Interviewer: The target is a CobQ/CobB/MinD/ParA nucleotide binding domain-containing protein from Cyanophyceae.

Target sequence: MIKIVVNATKGGVGKTTVATNIALLLAQQNKRVWALDLAGRGRMARFLESTSYFNNSTNKIDIPETETLPDSFSGASDYDFLVADTDDYYKVPATIVTQRGWRLIIPIVPDDSVGVEDIVEETASLLNFGLLTNLVPRARIVVNNRHHNDNYEQLYHQVYKQVEAASIDEFLSNQWLPFVNLSPFDFTSDEVFSKTLGSVLSELGI

Starting minibinder sequence: SAEDRRRTKEFKQLVNNAFDDLEAQVRALPASKALTQELADLRKEFEEANPSPPKPVIAAASRLQLIKKKYERSQ

Co-folded model of the target and the binder:
Amino acid sequence: MIKIVVNATKGGVGKTTVATNIALLLAQQNKRVWALDLAGRGRMARFLESTSYFNNSTNKIDIPETETLPDSFSGASDYDFLVADTDDYYKVPATIVTQRGWRLIIPIVPDDSVGVEDIVEETASLLNFGLLTNLVPRARIVVNNRHHNDNYEQLYHQVYKQVEAASIDEFLSNQWLPFVNLSPFDFTSDEVFSKTLGSVLSELGI
Amino acid sequence: SAEDRRRTKEFKQLVNNAFDDLEAQVRALPASKALTQELADLRKEFEEANPSPPKPVIAAASRLQLIKKKYERSQ
Repeated sequence: MIKIVVNATKGGVGKTTVATNIALLLAQQNKRVWALDLAGRGRMARFLESTSYFNNSTNKIDIPETETLPDSFSGASDYDFLVADTDDYYKVPATIVTQRGWRLIIPIVPDDSVGVEDIVEETASLLNFGLLTNLVPRARIVVNNRHHNDNYEQLYHQVYKQVEAASIDEFLSNQWLPFVNLSPFDFTSDEVFSKTLGSVLSELGI
Repeated sequence: SAEDRRRTKEFKQLVNNAFDDLEAQVRALPASKALTQELADLRKEFEEANPSPPKPVIAAASRLQLIKKKYERSQ
């Protein structure tokens, strides 16, 4: 079972939306997904429970009840992927960057310069800690055009400069997630969004 | 909690191993007194830091990795 966590140290970056769409994309590829909602509002779990992937006889998405990241995964052999959404800023990510088998996705909104600086600083601390273990963390920083900005290339380049200055540019995805004018949380019908998210997963060996 | 203390001890051991490794590499070089002193000062700061919650441990480890990258660039 490959384990994916979506995490960020700041709200409003689209973390829950990204996690939800990863689970949906994998389920559309006929993968069995264990969706772990560790976020305090339970929004990913509630949305996924409304989909056909949860309530059919083959159950492509299953949603365990848990408040914490489990130490062991009894029954994990029944799933191809675990997808986690979490509000934990340090304990869960610090554990993950020192262990094999985890993939970490860190979305960043490029048009909030204070938000970018804060996320880059805290992400750099986390990823440089992971690098000390002689294991390259399987992590990607992903620029998310959540607020629809026409100059994404300039904003992406500004994010690149900040991550380069923090010595974590090797973790910046070469993709950015496009704005999608869809509600609710399912953006998988947008071909560009789905292809781009698939490319980010491919950078993580998925 | 007992889990938090166990995790902090594990993280501290990882950082100490990284210090030992980099100090050994730097000590093998004939002209590295400034970098040796920088590592000794950081190690003292790390040993004196409050390790709970684990954020101070992670921050010290990040500074050590930046020193390691600076050393590797100077080679």

Designer: Every structure and binding outcome here is a computed prediction, not a measurement.

Interviewer: The first variant makes E3->Y, L14->I and A18->L in the binder's first helix. What happens?

Designer: It underperforms in silico, so the starting design remains the running best. Originally, binder E3 lies near the like-charged target D71, L14 rests against target T98 and T133, and A18 meets target L132. The variant cannot be placed reliably on the target, and no single substitution can be blamed.

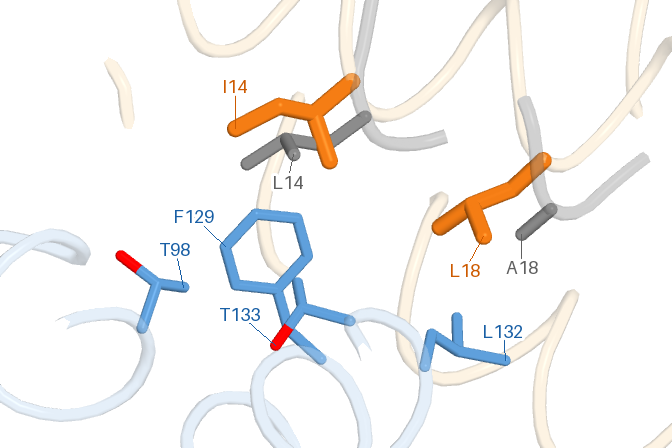
L14->I and A18->L beside target T98, F129, L132 and T133, with old side chains gray, new ones orange and target residues blue. These views use one predicted model apiece and draw its polar contacts as dashes; a bond that most other predictions lack is treated as absent in the text.

Interviewer: What about Q65->G, in the binder's third helix?

Designer: The modelled interaction gets weaker, and glutamine stays. It lies across target N128, L131 and L132, whereas the glycine variant has no dependable bound structure. Removing the side chain probably leaves that patch uncovered, and may also loosen the helix.

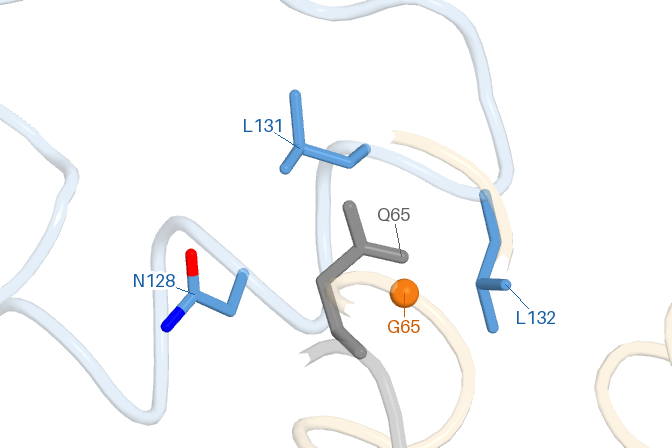
Q65->G with target N128, L131 and L132.

Interviewer: And K55->R, L66->Y and K68->H together, along the same helix?

Designer: That combination is predicted to be harmful and is dropped. Binder K55 leans on target Y90, while L66 only grazes target N128 and S167, and K68 hardly reaches target N134. The variant's placement is uncertain, so contacts cannot explain the loss.

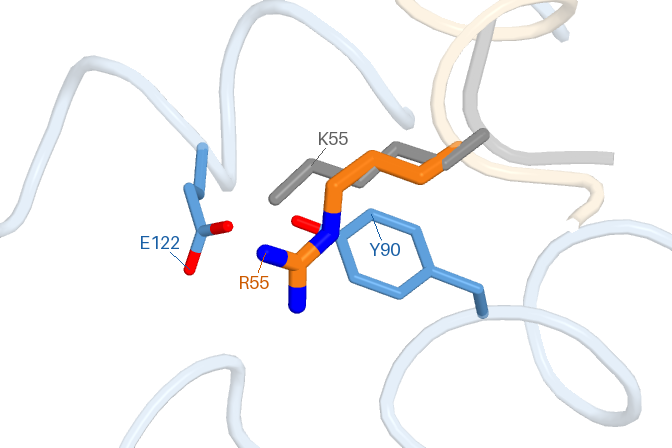
K55->R near target Y90 and E122.

Interviewer: How does A61->G fare, also in the third helix?

Designer: It outperforms the start by a wide margin in silico and becomes the running best. Alanine presses against target F129, while glycine just brushes F129 and L132. Binder I58 also loses its contact with target S125. Less contact does not obviously explain a gain, but removing the methyl group may let the helix settle more comfortably over the aromatic ring.

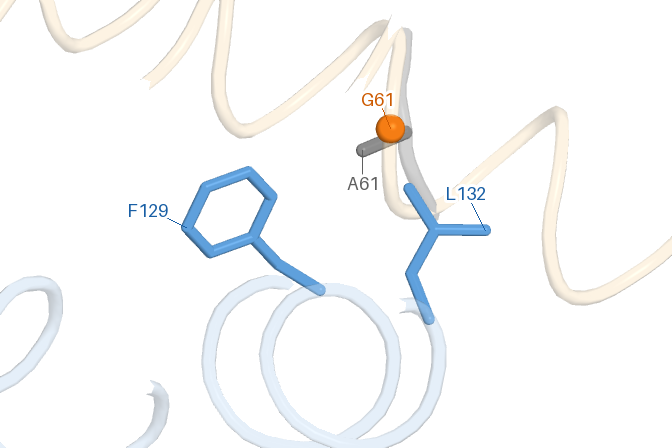
A61->G facing target F129 and L132.

Interviewer: With G61 in place, what does Q65->Y do?

Designer: The modelled interaction gets stronger, and tyrosine is carried forward. It meets the same target residues as glutamine, N128, L131 and L132, but its broad ring plausibly covers the leucines better. Elsewhere, binder S62 gains a hydrogen bond to target N128, while binder K69 loses its hydrogen bonds to N128 and the backbone of target S167.

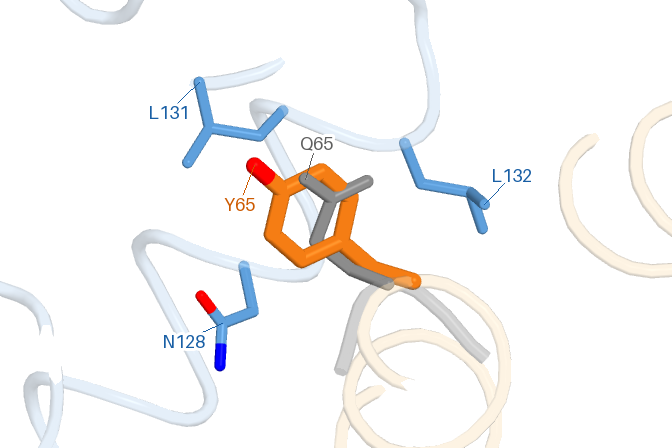
Q65->Y against target N128, L131 and L132.

Interviewer: What comes of S62->E, a helical turn away?

Designer: It is predicted to be very harmful, so serine stays. Serine sits against target S125 and hydrogen-bonds to target N128. Glutamate touches both, but its hydrogen bond goes to S125. A longer, charged side chain may be hard to accommodate so close to the target helix.

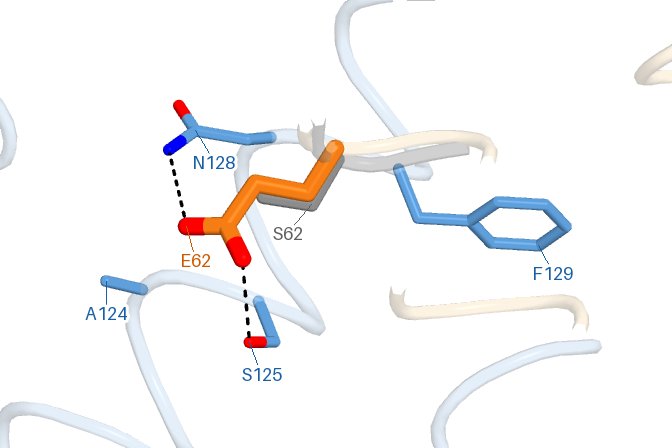
S62->E among target A124, S125, N128 and F129.

Interviewer: And S62->H?

Designer: This variant underperforms the running best badly in silico. Histidine keeps the contact with target S125 and the hydrogen bond to target N128, and also rests against N128, so the contacts alone do not explain the drop. Taken with glutamate, it suggests that size matters here even when hydrogen bonding survives.

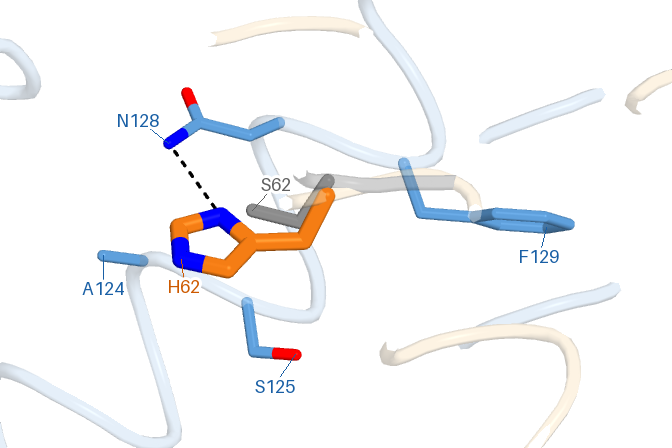
S62->H with target A124, S125, N128 and F129.

Interviewer: Next come F11->D in the first helix, with A59->Y and Y65->E in the third. What is the result?

Designer: The modelled interaction gets much weaker, and none is kept. Binder F11 nestles against target A94, T95 and F129, A59 skims target S125, and Y65 covers target N128, L131 and L132. No trustworthy arrangement emerges for the variant. Putting carboxylates on largely nonpolar patches is a likely cost, though the substitutions cannot be separated.

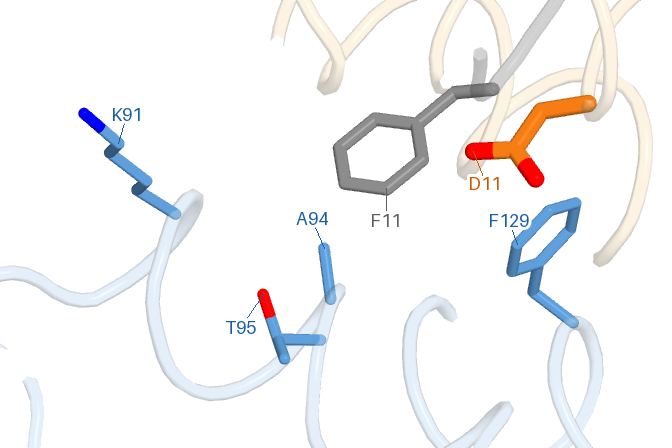
F11->D near target K91, A94, T95 and F129.

Interviewer: What about F11->L alone?

Designer: It is predicted to be harmless but brings no gain, so phenylalanine remains. Leucine still reaches target A94 and F129, giving up the contact with T95. This suggests that a sizeable hydrophobic side chain is enough here, aromatic or not.

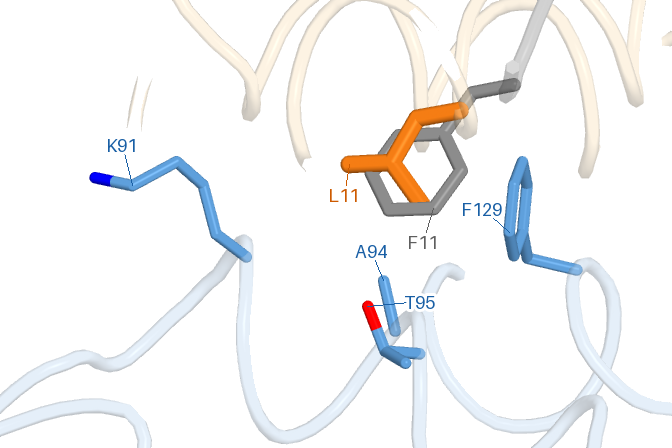
F11->L beside target K91, A94, T95 and F129.

Interviewer: How do A18->Y, V57->F and L64->Y do together?

Designer: They underperform severely in silico and are discarded. In the running best, A18 on the first helix and L64 on the third both touch target L132, while V57 makes glancing contact with target F129. The variant's binding position is unresolved. Three larger rings might overfill the space around those target side chains.

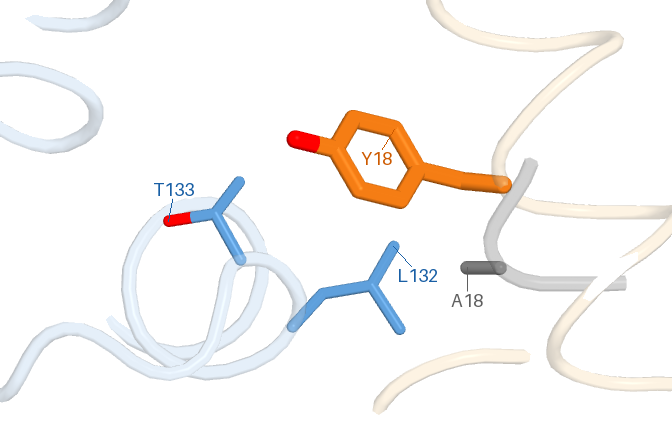
A18->Y near target L132 and T133, with the variant laid onto the earlier design's pose.

Interviewer: Back at binder position 62, what does S62->Y give?

Designer: A far weaker modelled interaction, leaving the running best unchanged. Serine's fit against target S125 and N128 gives way to a complex that cannot be predicted with confidence. Glutamate, histidine and tyrosine differ chemically but are all larger than serine, so limited room is the simplest inference.

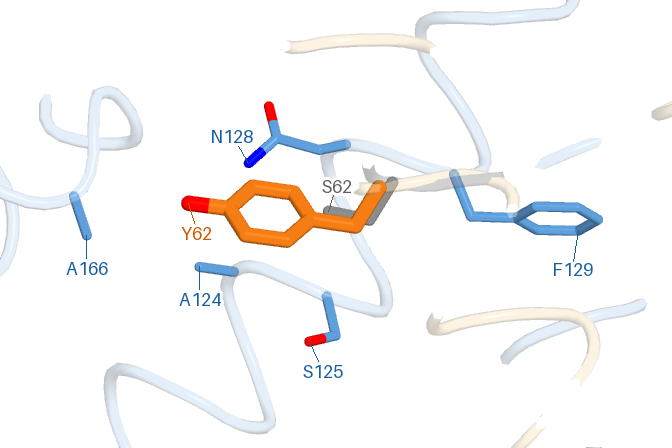
S62->Y among target A124, S125, N128, F129 and A166.

Interviewer: And Y65->I?

Designer: That is predicted to be strongly harmful, so tyrosine stays. Isoleucine still contacts target N128, L131 and L132. Binder K69 regains its hydrogen bond to N128, and binder L14 loses touch with target T133. Hydrophobicity alone seems insufficient: a short, beta-branched side chain may cover this patch less well than a long, flat one.

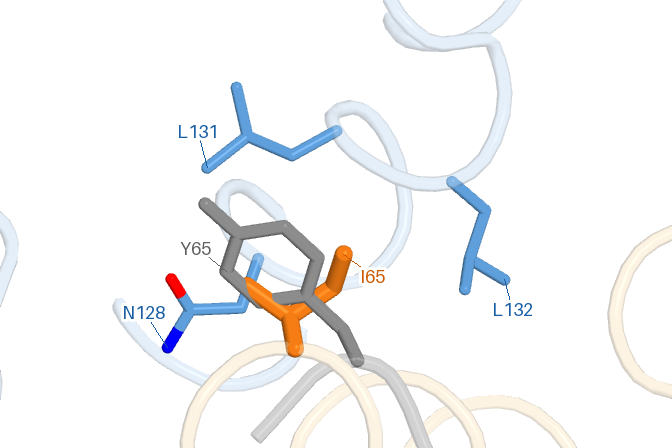
Y65->I against target N128, L131 and L132.

Interviewer: What happens with A59->Q, S62->Y and Y65->H, all in the third helix?

Designer: The variant underperforms heavily in silico and is set aside. The original residues face the target helix from S125 to L132, and their replacements have no reliable placement. S62->Y is already very damaging alone and could account for this, so little can be concluded about the other two.

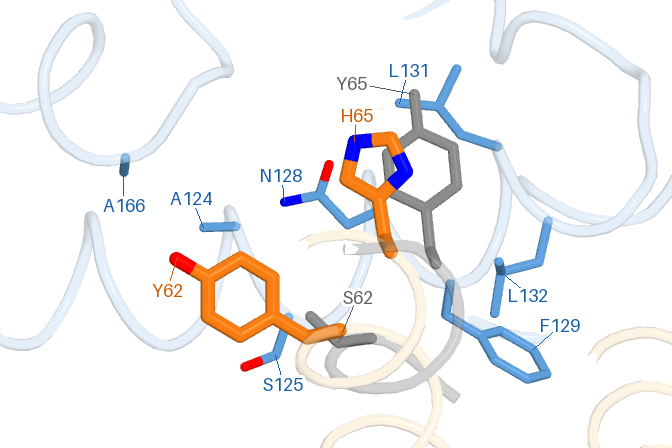
S62->Y and Y65->H with target A124, S125, N128, F129, L131, L132 and A166.

Interviewer: Further along that helix, how does K68->Q compare?

Designer: The modelled interaction is essentially unchanged, and lysine is retained. In the running best it hydrogen-bonds to target N134, whereas glutamine only brushes target L132 and N134. That bond appears to add little, perhaps because water competes for it at the edge of the interface.

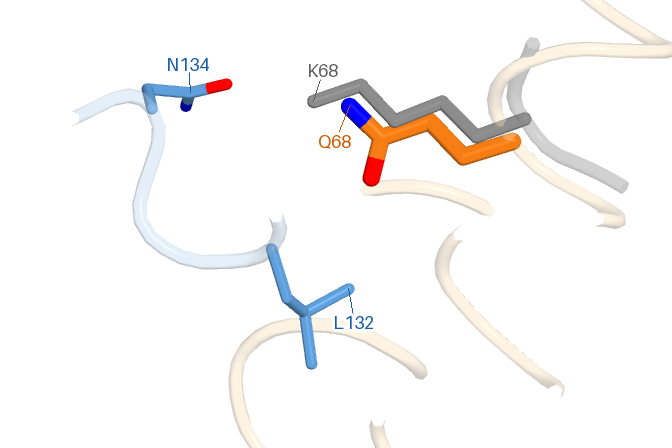
K68->Q near target L132 and N134.

Interviewer: And its neighbour, K69->M?

Designer: It comes out about level in silico and is not carried forward. Lysine by now has only a faint contact with target S167, and methionine makes no lasting contact at all. Binder L14 also slips away from target T133. Position 69 seems peripheral in this design.

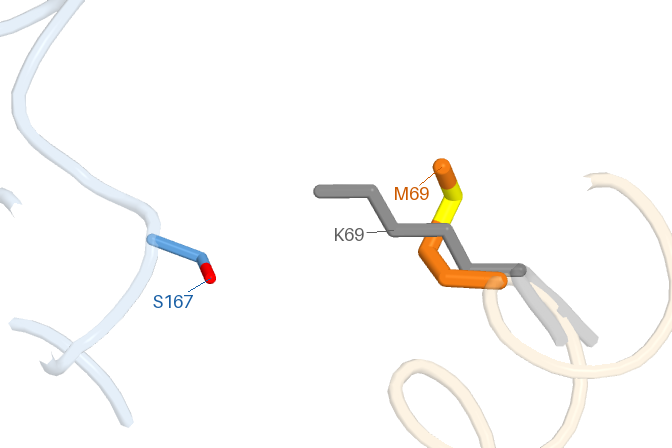
K69->M beside target S167.

Interviewer: What about R7->L and L14->I in the first helix, with P54->Q in the third?

Designer: Together they are predicted to be helpful, giving a new running best. Binder position 7 trades a hydrogen bond to target T95 for contact with target K91, whose long aliphatic stem can suit leucine. Position 14 keeps target T98 and exchanges T133 for F129. Position 54 keeps K91 and adds target Y90, and replacing proline may also alter the start of that helix. Binder D4 loses its close packing with K91, though they share a salt bridge. No substitution can take the credit alone, and L14->I also appears in the first variant, which underperforms.

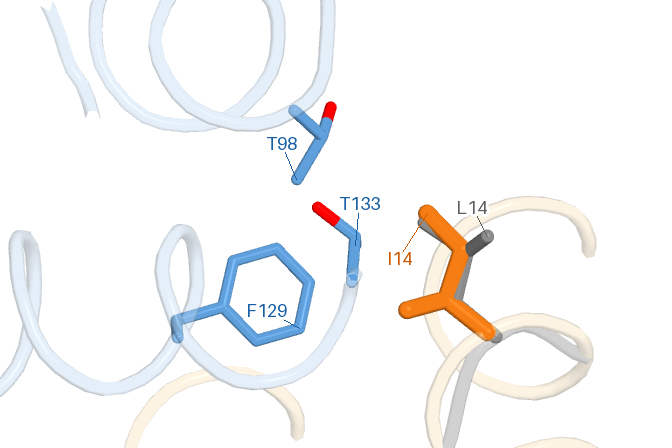
L14->I with target T98, F129 and T133.

Interviewer: Which design is best overall?

Designer: That last variant, which carries R7->L, L14->I, P54->Q, A61->G and Q65->Y and far outperforms the start in silico.

Its sequence: SAEDRRLTKEFKQIVNNAFDDLEAQVRALPASKALTQELADLRKEFEEANPSPQKPVIAAGSRLYLIKKKYERSQ

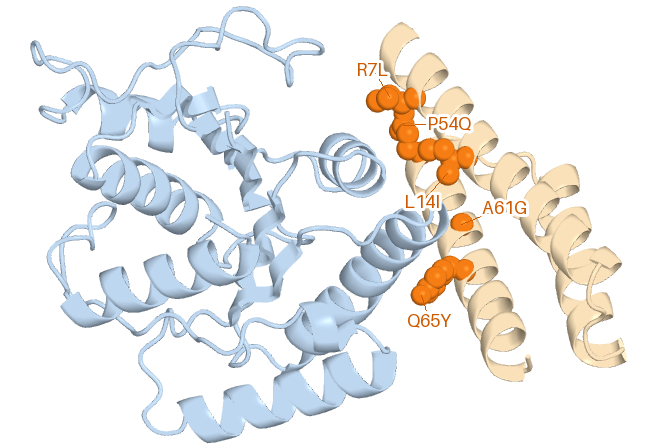
The whole final complex, with the target pale blue, the binder pale orange and side chains that differ from the start as orange spheres.

Interviewer: So what does this target want from a binder?

Designer: The predictions favor nonpolar coverage of target F129 and L132 by two binder helices. Binder F11, I14 and I58 gather around F129, with leucine an acceptable alternative at 11, while A18, L64 and Y65 surround L132. At one end, binder L7, Q54 and K55 cover target Y90 and K91, and salt bridges join binder D4 to target K91 and binder K55 to target E122.

The clearest predicted preferences lie on the binder's third helix: glycine at 61 beside target F129, a small polar serine at 62 bonding to target N128, and tyrosine at 65 across the target's leucines. Binder positions 68 and 69 look more forgiving. The predictions argue against enlarging 62 or putting glycine or isoleucine at 65. Less certainly, since those substitutions come in groups, they also disfavor acidic residues at 11 and 65 and added aromatic bulk at 18, 57 and 64.